# A nanobody against the helices of FliS

A phenylalanine stands out from one helix of FliS, a flagellar secretion chaperone from Pseudomonadota, with leucines and charged side chains nearby. This surface was the target for a nanobody of 124 residues.

Target sequence: MNSIARAAAYDDMATNSIVMGSSSHGLITLLFEELDNSLKAAEFFLDNQDLANTRKSVTKASRVLAGLQGSLDFDKGGELAVNLAELYRFCIKELIKVTSIADKEVVTGVRGLISPIHRAWNDMPETYKR

Starting nanobody: QVQLQESGGGLVQAGGSLRLSCATSTHLSDRYLVAWFRQAPGKEREFVAVLILGPGFTDYANSVKNRFTISRDNAKNTVYLQMNSLKPEDTAVYYCAAGRIGGDYLDADKYDNWGQGTQVTVSS

Folding the sequences together gives this model.
């Protein structure tokens, strides 16, 4: 069901790789993988009440999000680039809260927002993977 | 408990426009999403559009991209679905739904609060 109802914003990003400027598909894919790994680590450390490693993990996730945001090409990406930039900014803002309040739901929320974007990036047709 | 009420449905000719409204009983925080789903007779409920309130992020099903626009008016606690260039295949009951961020927003099961639905009928 969900794969059949694939969202248009994801398809636009997969069809028009220019939204990421000069960055290669492989480089952006690595950033998404590092983001996912950092968020999973944060959840793990929160489950184990390991505040120090939680902070390290969310700080890394925030820096990767900033990298994704910095790779956007607003001139060529237009409204999609703005839409993604605001999403990434919101995710960074939410993750900052985890450094003060050990709230796993914040991390899970951010993962839920990023997951469809990451999936659409990975599902991009081979002709657009450069 | 957030209650949702859709309005604005009706009968319209193909090529026409309608604007659906989803009024929420309370102000929804930045950690909420509001989505529209639709269900045609004999079919499963399908995703149409989403607005993530904090970032203002929007997304749409491919079948409605560039024809439908989701937006909100914070002063009225209302989310809108502007539907242009309507087609007979857009005929369905349209539901608004609200949930907190987390999980896949394409998945109807992530939404805890649903409206009663409003019928949209597009004649050829």
């Amino acid at each position: 069901m969900n794969s059949i109802a694939r969202a248009a914003a994801y398809d636009d990003m997969a069809t028009n790789s220019i939204v990421m400027g000069s960055s290669s598909h492989g480089l952006i894919t690595l950033l998404f993988e590092e983001l996912d790994n950092s968020l999973k680590a944060a959840e793990f450390f929160l489950d184990n009440q390991d505040l120090a490693n939680t902070r390290k993990s969310v700080t890394k996730a925030s820096r990767v999000l900033a990298g994704l945001q910095g790779s956007l090409d607003f001139d060529k990406g237009g409204e999609l680039a703005v839409n993604l930039a605001e999403l990434y900014r919101f995710c960074i803002k939410e993750l900052i809260k985890v450094t003060s309040i050990a709230d796993k739901e914040v991390v899970t929320g951010v993962r839920g927002l990023i997951s469809p974007i990451h999936r659409a990036w990975n599902d991009m047709p081979e002709t657009y993977k450069r | 408990q957030v209650q949702l009420q859709e309005s604005g449905g009706g009968l319209v000719q193909a090529g026409g426009s309608l604007r659906l409204s989803c009024a929420t009983s309370t102000h929804l925080s930045d950690r909420y999403l509001v989505a529209w789903f639709r269900q045609a007779p004999g079919k499963e409920r399908e995703f149409v559009a989403v607005l993530i309130l904090g970032p203002g992020f929007t997304d749409y099903a491919n079948s409605v991209k560039n024809r439908f626009t989701i937006s909100r008016d914070n002063a009225k606690n209302t989310v809108y679905l502007q539907m242009n260039s309507l087609k007979p295949e857009d005929t369905a009951v349209y539901y608004c739904a609200a949930g907190r961020i987390g999980g896949d927003y394409l998945d109807a099961d992530k939404y805890d609060n649903w409206g009663q639905g409003t019928q949209v009928t597009v004649s050829s």

All structures and effects on binding described here were computed, not measured. Residues are numbered sequentially along each chain, without an antibody numbering scheme.

In the starting model, the binder's CDR2 loop lay against target residues N83, E86, L87, F90, L113 and I117. CDR3 reached F90, G109, L113, P116 and R119, while CDR1 formed salt bridges to K93 and E94. Each variant was made from the running best and compared with it.

## Positions in CDR3 and CDR1

With K to E at position 110, the predicted affinity stayed about where it was. Neither side chain made lasting contact with the target, which may explain why reversing the charge mattered so little. Elsewhere, the binder's R31 and F57 lost their packing against target E94 and I117, respectively. The starting design remained the running best.

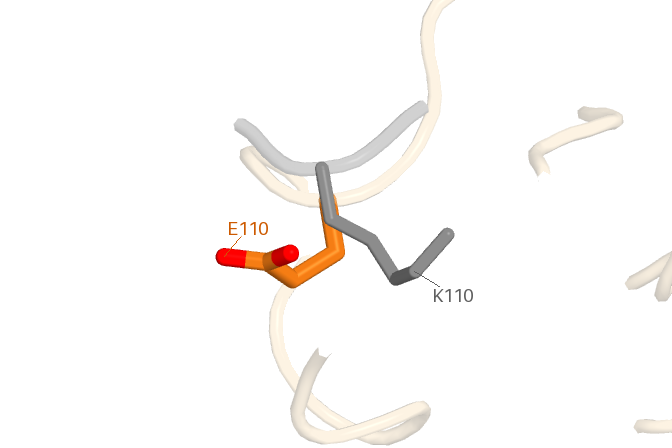
K to E at position 110, with the old side chain gray and the new one orange; target residues, blue in these close-ups, are too distant to appear here. Only one of the repeated predictions is pictured each time, with dashes for its possible hydrogen bonds; the text follows the consensus of the predictions, so the two can differ.

Owing to L to M at position 33, the modelled complex strengthened. Neither residue engaged the target, but the binder settled into a different pose, and its framework residues N62 and K65 gave up their bonds to target D11 and D12. Flexible methionine may have altered how the loops were supported, although the contacts do not explain the gain. This variant became the running best.

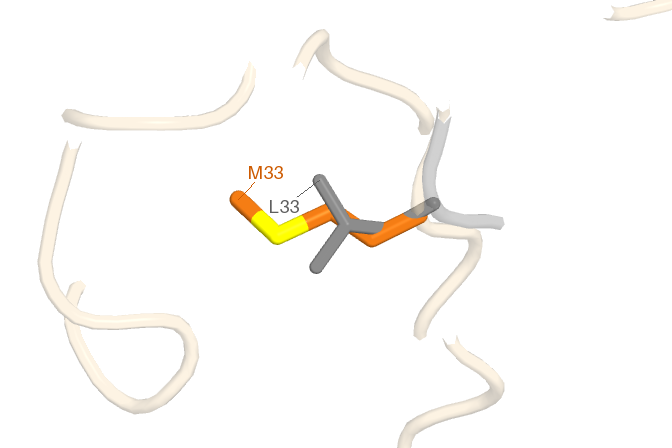
L to M at position 33, with no target residue near enough to draw.

The variant with G to E at position 103 was predicted to be an impaired binder. Glycine had brushed target G112 and L113, whereas glutamate only grazed G112. The binder's K65 regained its salt bridge to target D12, but the change was not kept.

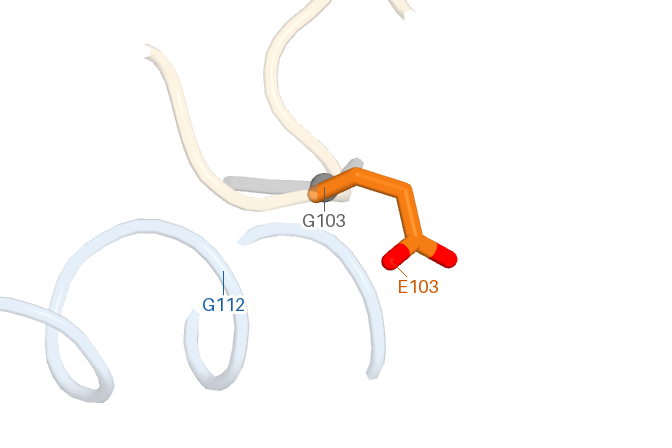
G to E at position 103 beside target G112, with the old binder laid onto the new pose.

## The loops along the target's helices

With G to F at position 56, the binder was predicted to grip the target far worse. Both residues made only glancing contact with target N83, so the contacts offer little explanation. Glycine can adopt backbone angles that other residues resist, and this part of CDR2 may have needed that freedom.

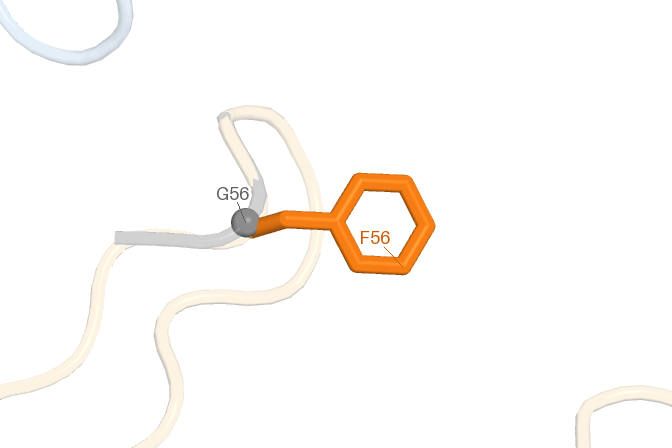
G to F at position 56, with no target residue within drawing range.

Predicted binding deteriorated after L to I at position 106. Leucine had rested against target P116 in the running best, and isoleucine kept no consistent contact. The two are equally large, but isoleucine branches closer to the backbone, which probably suited the reach to the proline ring less well.

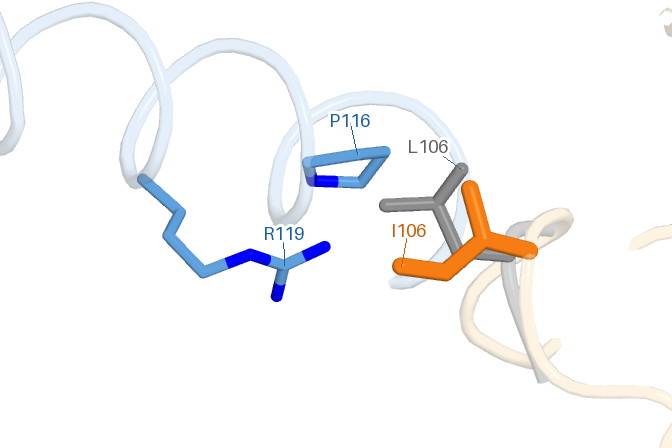
L to I at position 106, with target P116 and R119.

When G to Y at position 103 was introduced, the computed affinity fell. The binder repositioned, and K65 again paired with target D12, but tyrosine merely skimmed G112 and lost glycine's light contact with L113. Both an acidic and an aromatic replacement had now done worse, suggesting that this spot favored glycine's small size or flexibility.

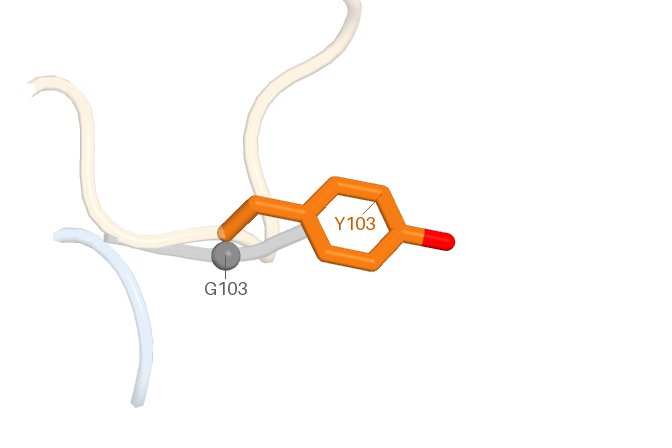
G to Y at position 103, with the old binder laid onto the new pose and no target residue close enough to show.

With I to T at position 101, the predicted affinity fell steeply. Isoleucine had nestled against target F90, G109 and L113, and with threonine the binder could not be placed reliably. Threonine is also branched, but smaller and polar, so it probably covered this hydrophobic patch poorly.

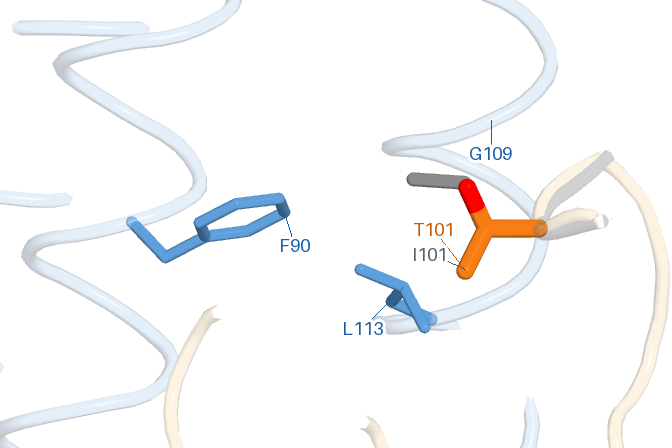
I to T at position 101 with target F90, G109 and L113, the variant laid onto the earlier pose.

Owing to G to S at position 102 together with D to G at position 109, the modelled complex weakened greatly. The binder moved, and its residue 102 went from brushing target T108 and G109 to brushing G112 and L113. Binder position 109 stayed clear of the target. The binder's G103 gained a backbone hydrogen bond to target G112, but I52 came away from target L113 and Y105 from P116. That lost packing may explain the decline, which cannot be assigned to either change alone.

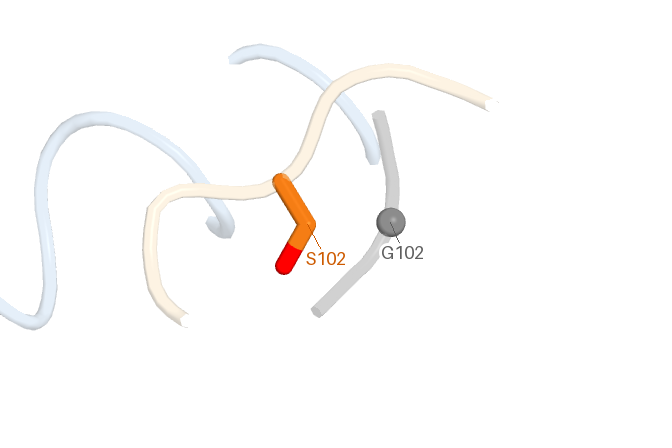
G to S at position 102, with the old binder laid onto the new pose and no target residue near enough to draw.

## CDR2 beside N83 and L87

The variant with P to M at position 55 was predicted to be a severely impaired binder. Proline had fitted against target E86, L87 and F90, whereas methionine left the pose uncertain. Hydrophobicity alone was evidently insufficient. Proline's compact ring also restrains the backbone, and may have held the loop in a matching shape.

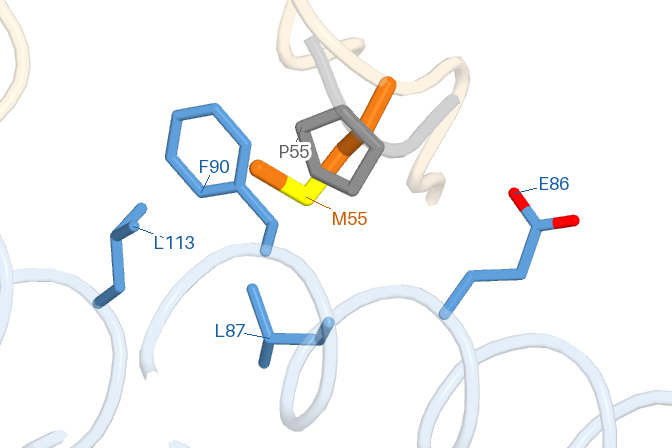
P to M at position 55, with target E86, L87, F90 and L113.

With G to T at position 56 and T to D at position 58, the modelled grip was much poorer. The binder's G56 had grazed target N83, and the backbone of T58 had hydrogen-bonded to it. No dependable pose emerged for the variant. The result fitted a need for glycine at 56, but either change could have contributed.

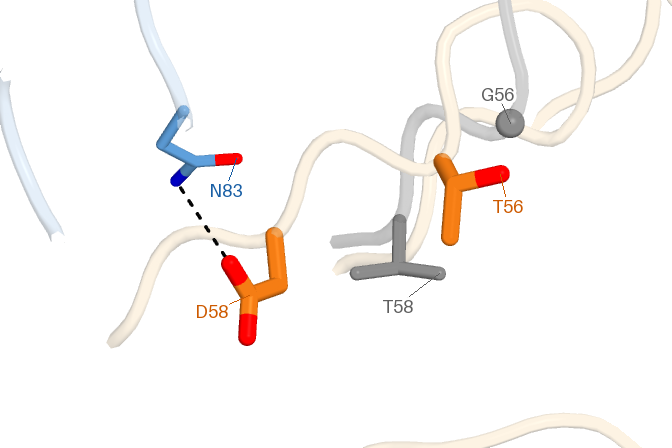
G to T at position 56 and T to D at position 58, with target N83.

## CDR3 beside S115 and R119

Predicted binding improved after D to E at position 104. Aspartate had leaned on target P116 and formed a salt bridge with R119. Glutamate, longer by a methylene group, kept the bridge and lay against S115 instead, also hydrogen-bonding to it. The extra reach may have given a better fit along this helix. The variant, carrying M33 and E104, became the running best.

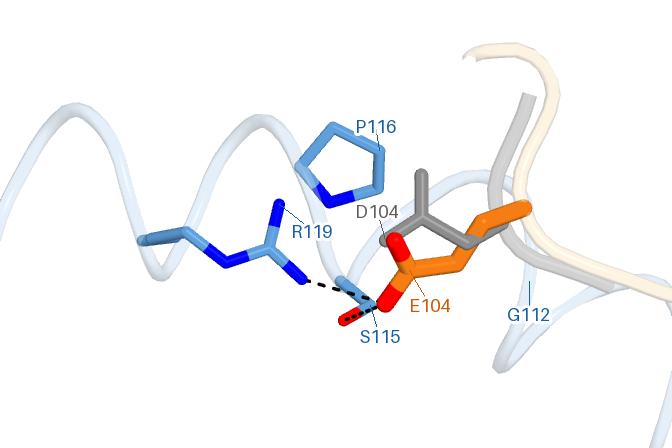
D to E at position 104, with target G112, S115, P116 and R119.

When E to T at position 104 followed, the computed affinity held roughly level. Threonine made only slight contact with target G112, S115 and P116, with neither the salt bridge nor the hydrogen bond. Those bonds therefore seemed dispensable, and cannot fully explain glutamate's advantage over aspartate. Exposed polar pairs often yield little because water competes for both partners. E104 was retained.

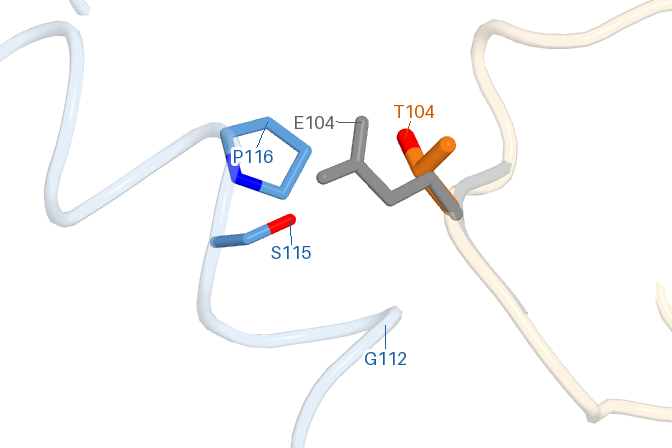
E to T at position 104 with target G112, S115 and P116, the old binder laid onto the new pose.

## Around the target's F90 and L113

With F to N at position 57, the predicted affinity dropped sharply. The phenylalanine ring had covered target N83, L87 and I117, and the asparagine variant had no trustworthy placement. A small amide is probably a poor substitute for a broad nonpolar surface against leucine and isoleucine.

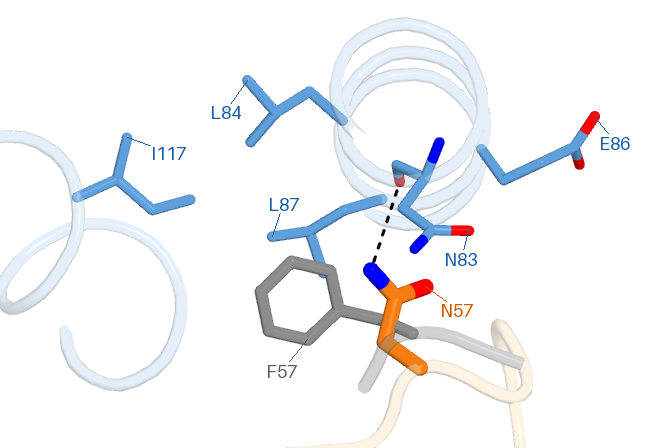
F to N at position 57, with target N83, L84, E86, L87 and I117.

After D to N at position 30, the modelled complex stayed about as strong as before. Aspartate's initial salt bridge to target K93 was already absent in the running best, and both residues only skirted F90. The charge apparently contributed little, and the change was not kept.

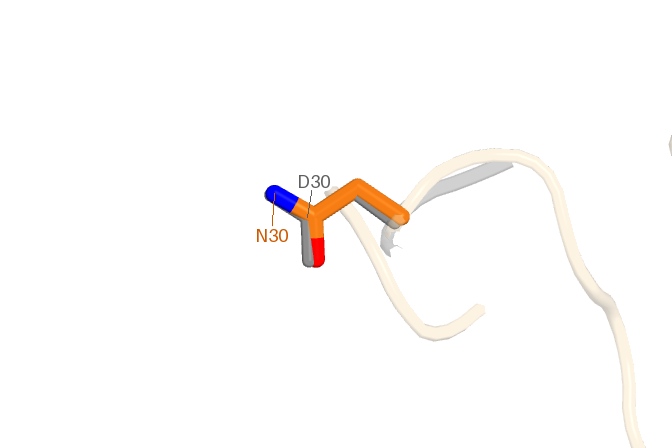
D to N at position 30, with the old binder laid onto the new pose and no target residue in range.

The variant with I to V at position 52 and G to I at position 102 was predicted to be an improved binder. Valine preserved the contact with target L113. Where glycine had brushed target T108 and G109, isoleucine now lay against E105, whose side chain has a nonpolar stem. The binder's R100 also gained a salt bridge to E105, and E104 added contact with P116. This broader CDR3 footprint plausibly helped, although neither change was tested alone. Both entered the running best.

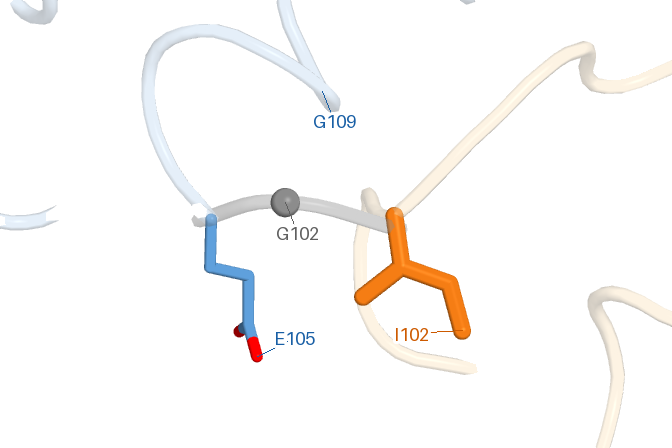
G to I at position 102, with target E105 and G109.

With R to L at position 100 and I to T at position 101, the binder was expected to grip far worse. Leucine lost the salt bridge to target E105, while threonine left F90 and scarcely reached G109 and L113. The binder's R31 switched its salt bridge from target E94 to E105, and P55 lost contact with E86. Threonine at 101 had been very damaging alone in an earlier background, so the cost of losing R100 remained unclear.

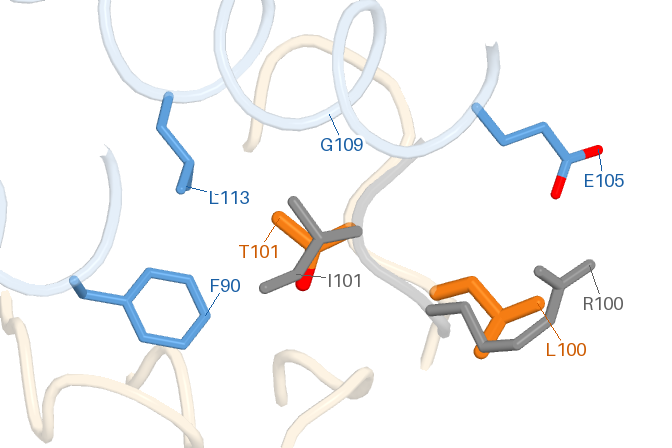
R to L at position 100 and I to T at position 101, with target F90, E105, G109 and L113.

Predicted binding deteriorated markedly after F to G at position 57. Removing the ring that met target N83, L87 and I117 left no convincing pose. Together with the asparagine result, this suggested a need for a large hydrophobic side chain.

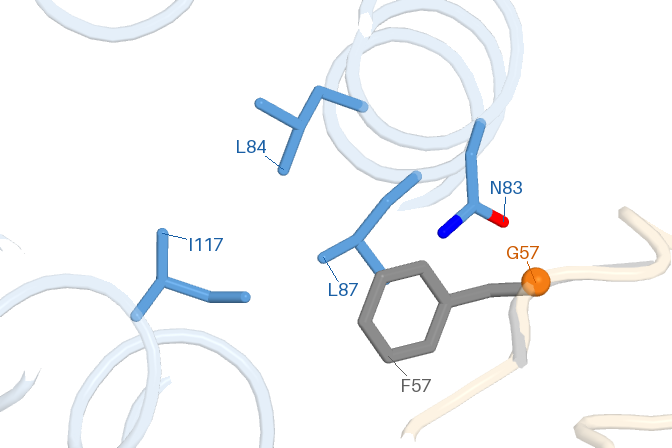
F to G at position 57 with target N83, L84, L87 and I117, the variant laid onto the earlier pose.

## The whole interface

The best design carried L to M at position 33, I to V at position 52, G to I at position 102 and D to E at position 104. It was predicted to bind far better than the start, with a confidently modelled interface.

Final nanobody: QVQLQESGGGLVQAGGSLRLSCATSTHLSDRYMVAWFRQAPGKEREFVAVLVLGPGFTDYANSVKNRFTISRDNAKNTVYLQMNSLKPEDTAVYYCAAGRIIGEYLDADKYDNWGQGTQVTVSS

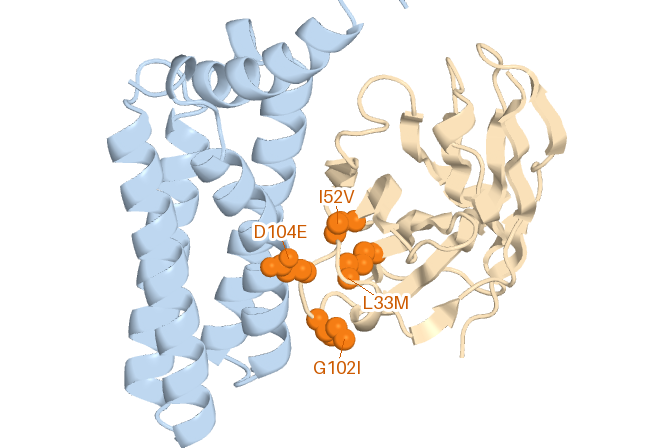
The final complex, with the target pale blue, the binder pale orange and the changed side chains as orange spheres.

The predictions favored hydrophobic coverage of target L87, F90, L113 and I117, supplied by a compact proline at binder position 55, a large ring at 57 and a branched nonpolar residue at 101. They also favored leucine at 106 against target P116, methionine at 33 away from the contact surface, and V52 and I102 as a pair.

Around that core, the binder's R31, K65, R100 and E104 paired with target E94, D12, E105 and R119, respectively. Only the last pairing was probed at a single position, and threonine served about as well as glutamate. The predictions argued against bulky replacements for the binder's glycines at 56 and 103, against trading P55 for a flexible chain, and against smaller or polar side chains at 57 and 101.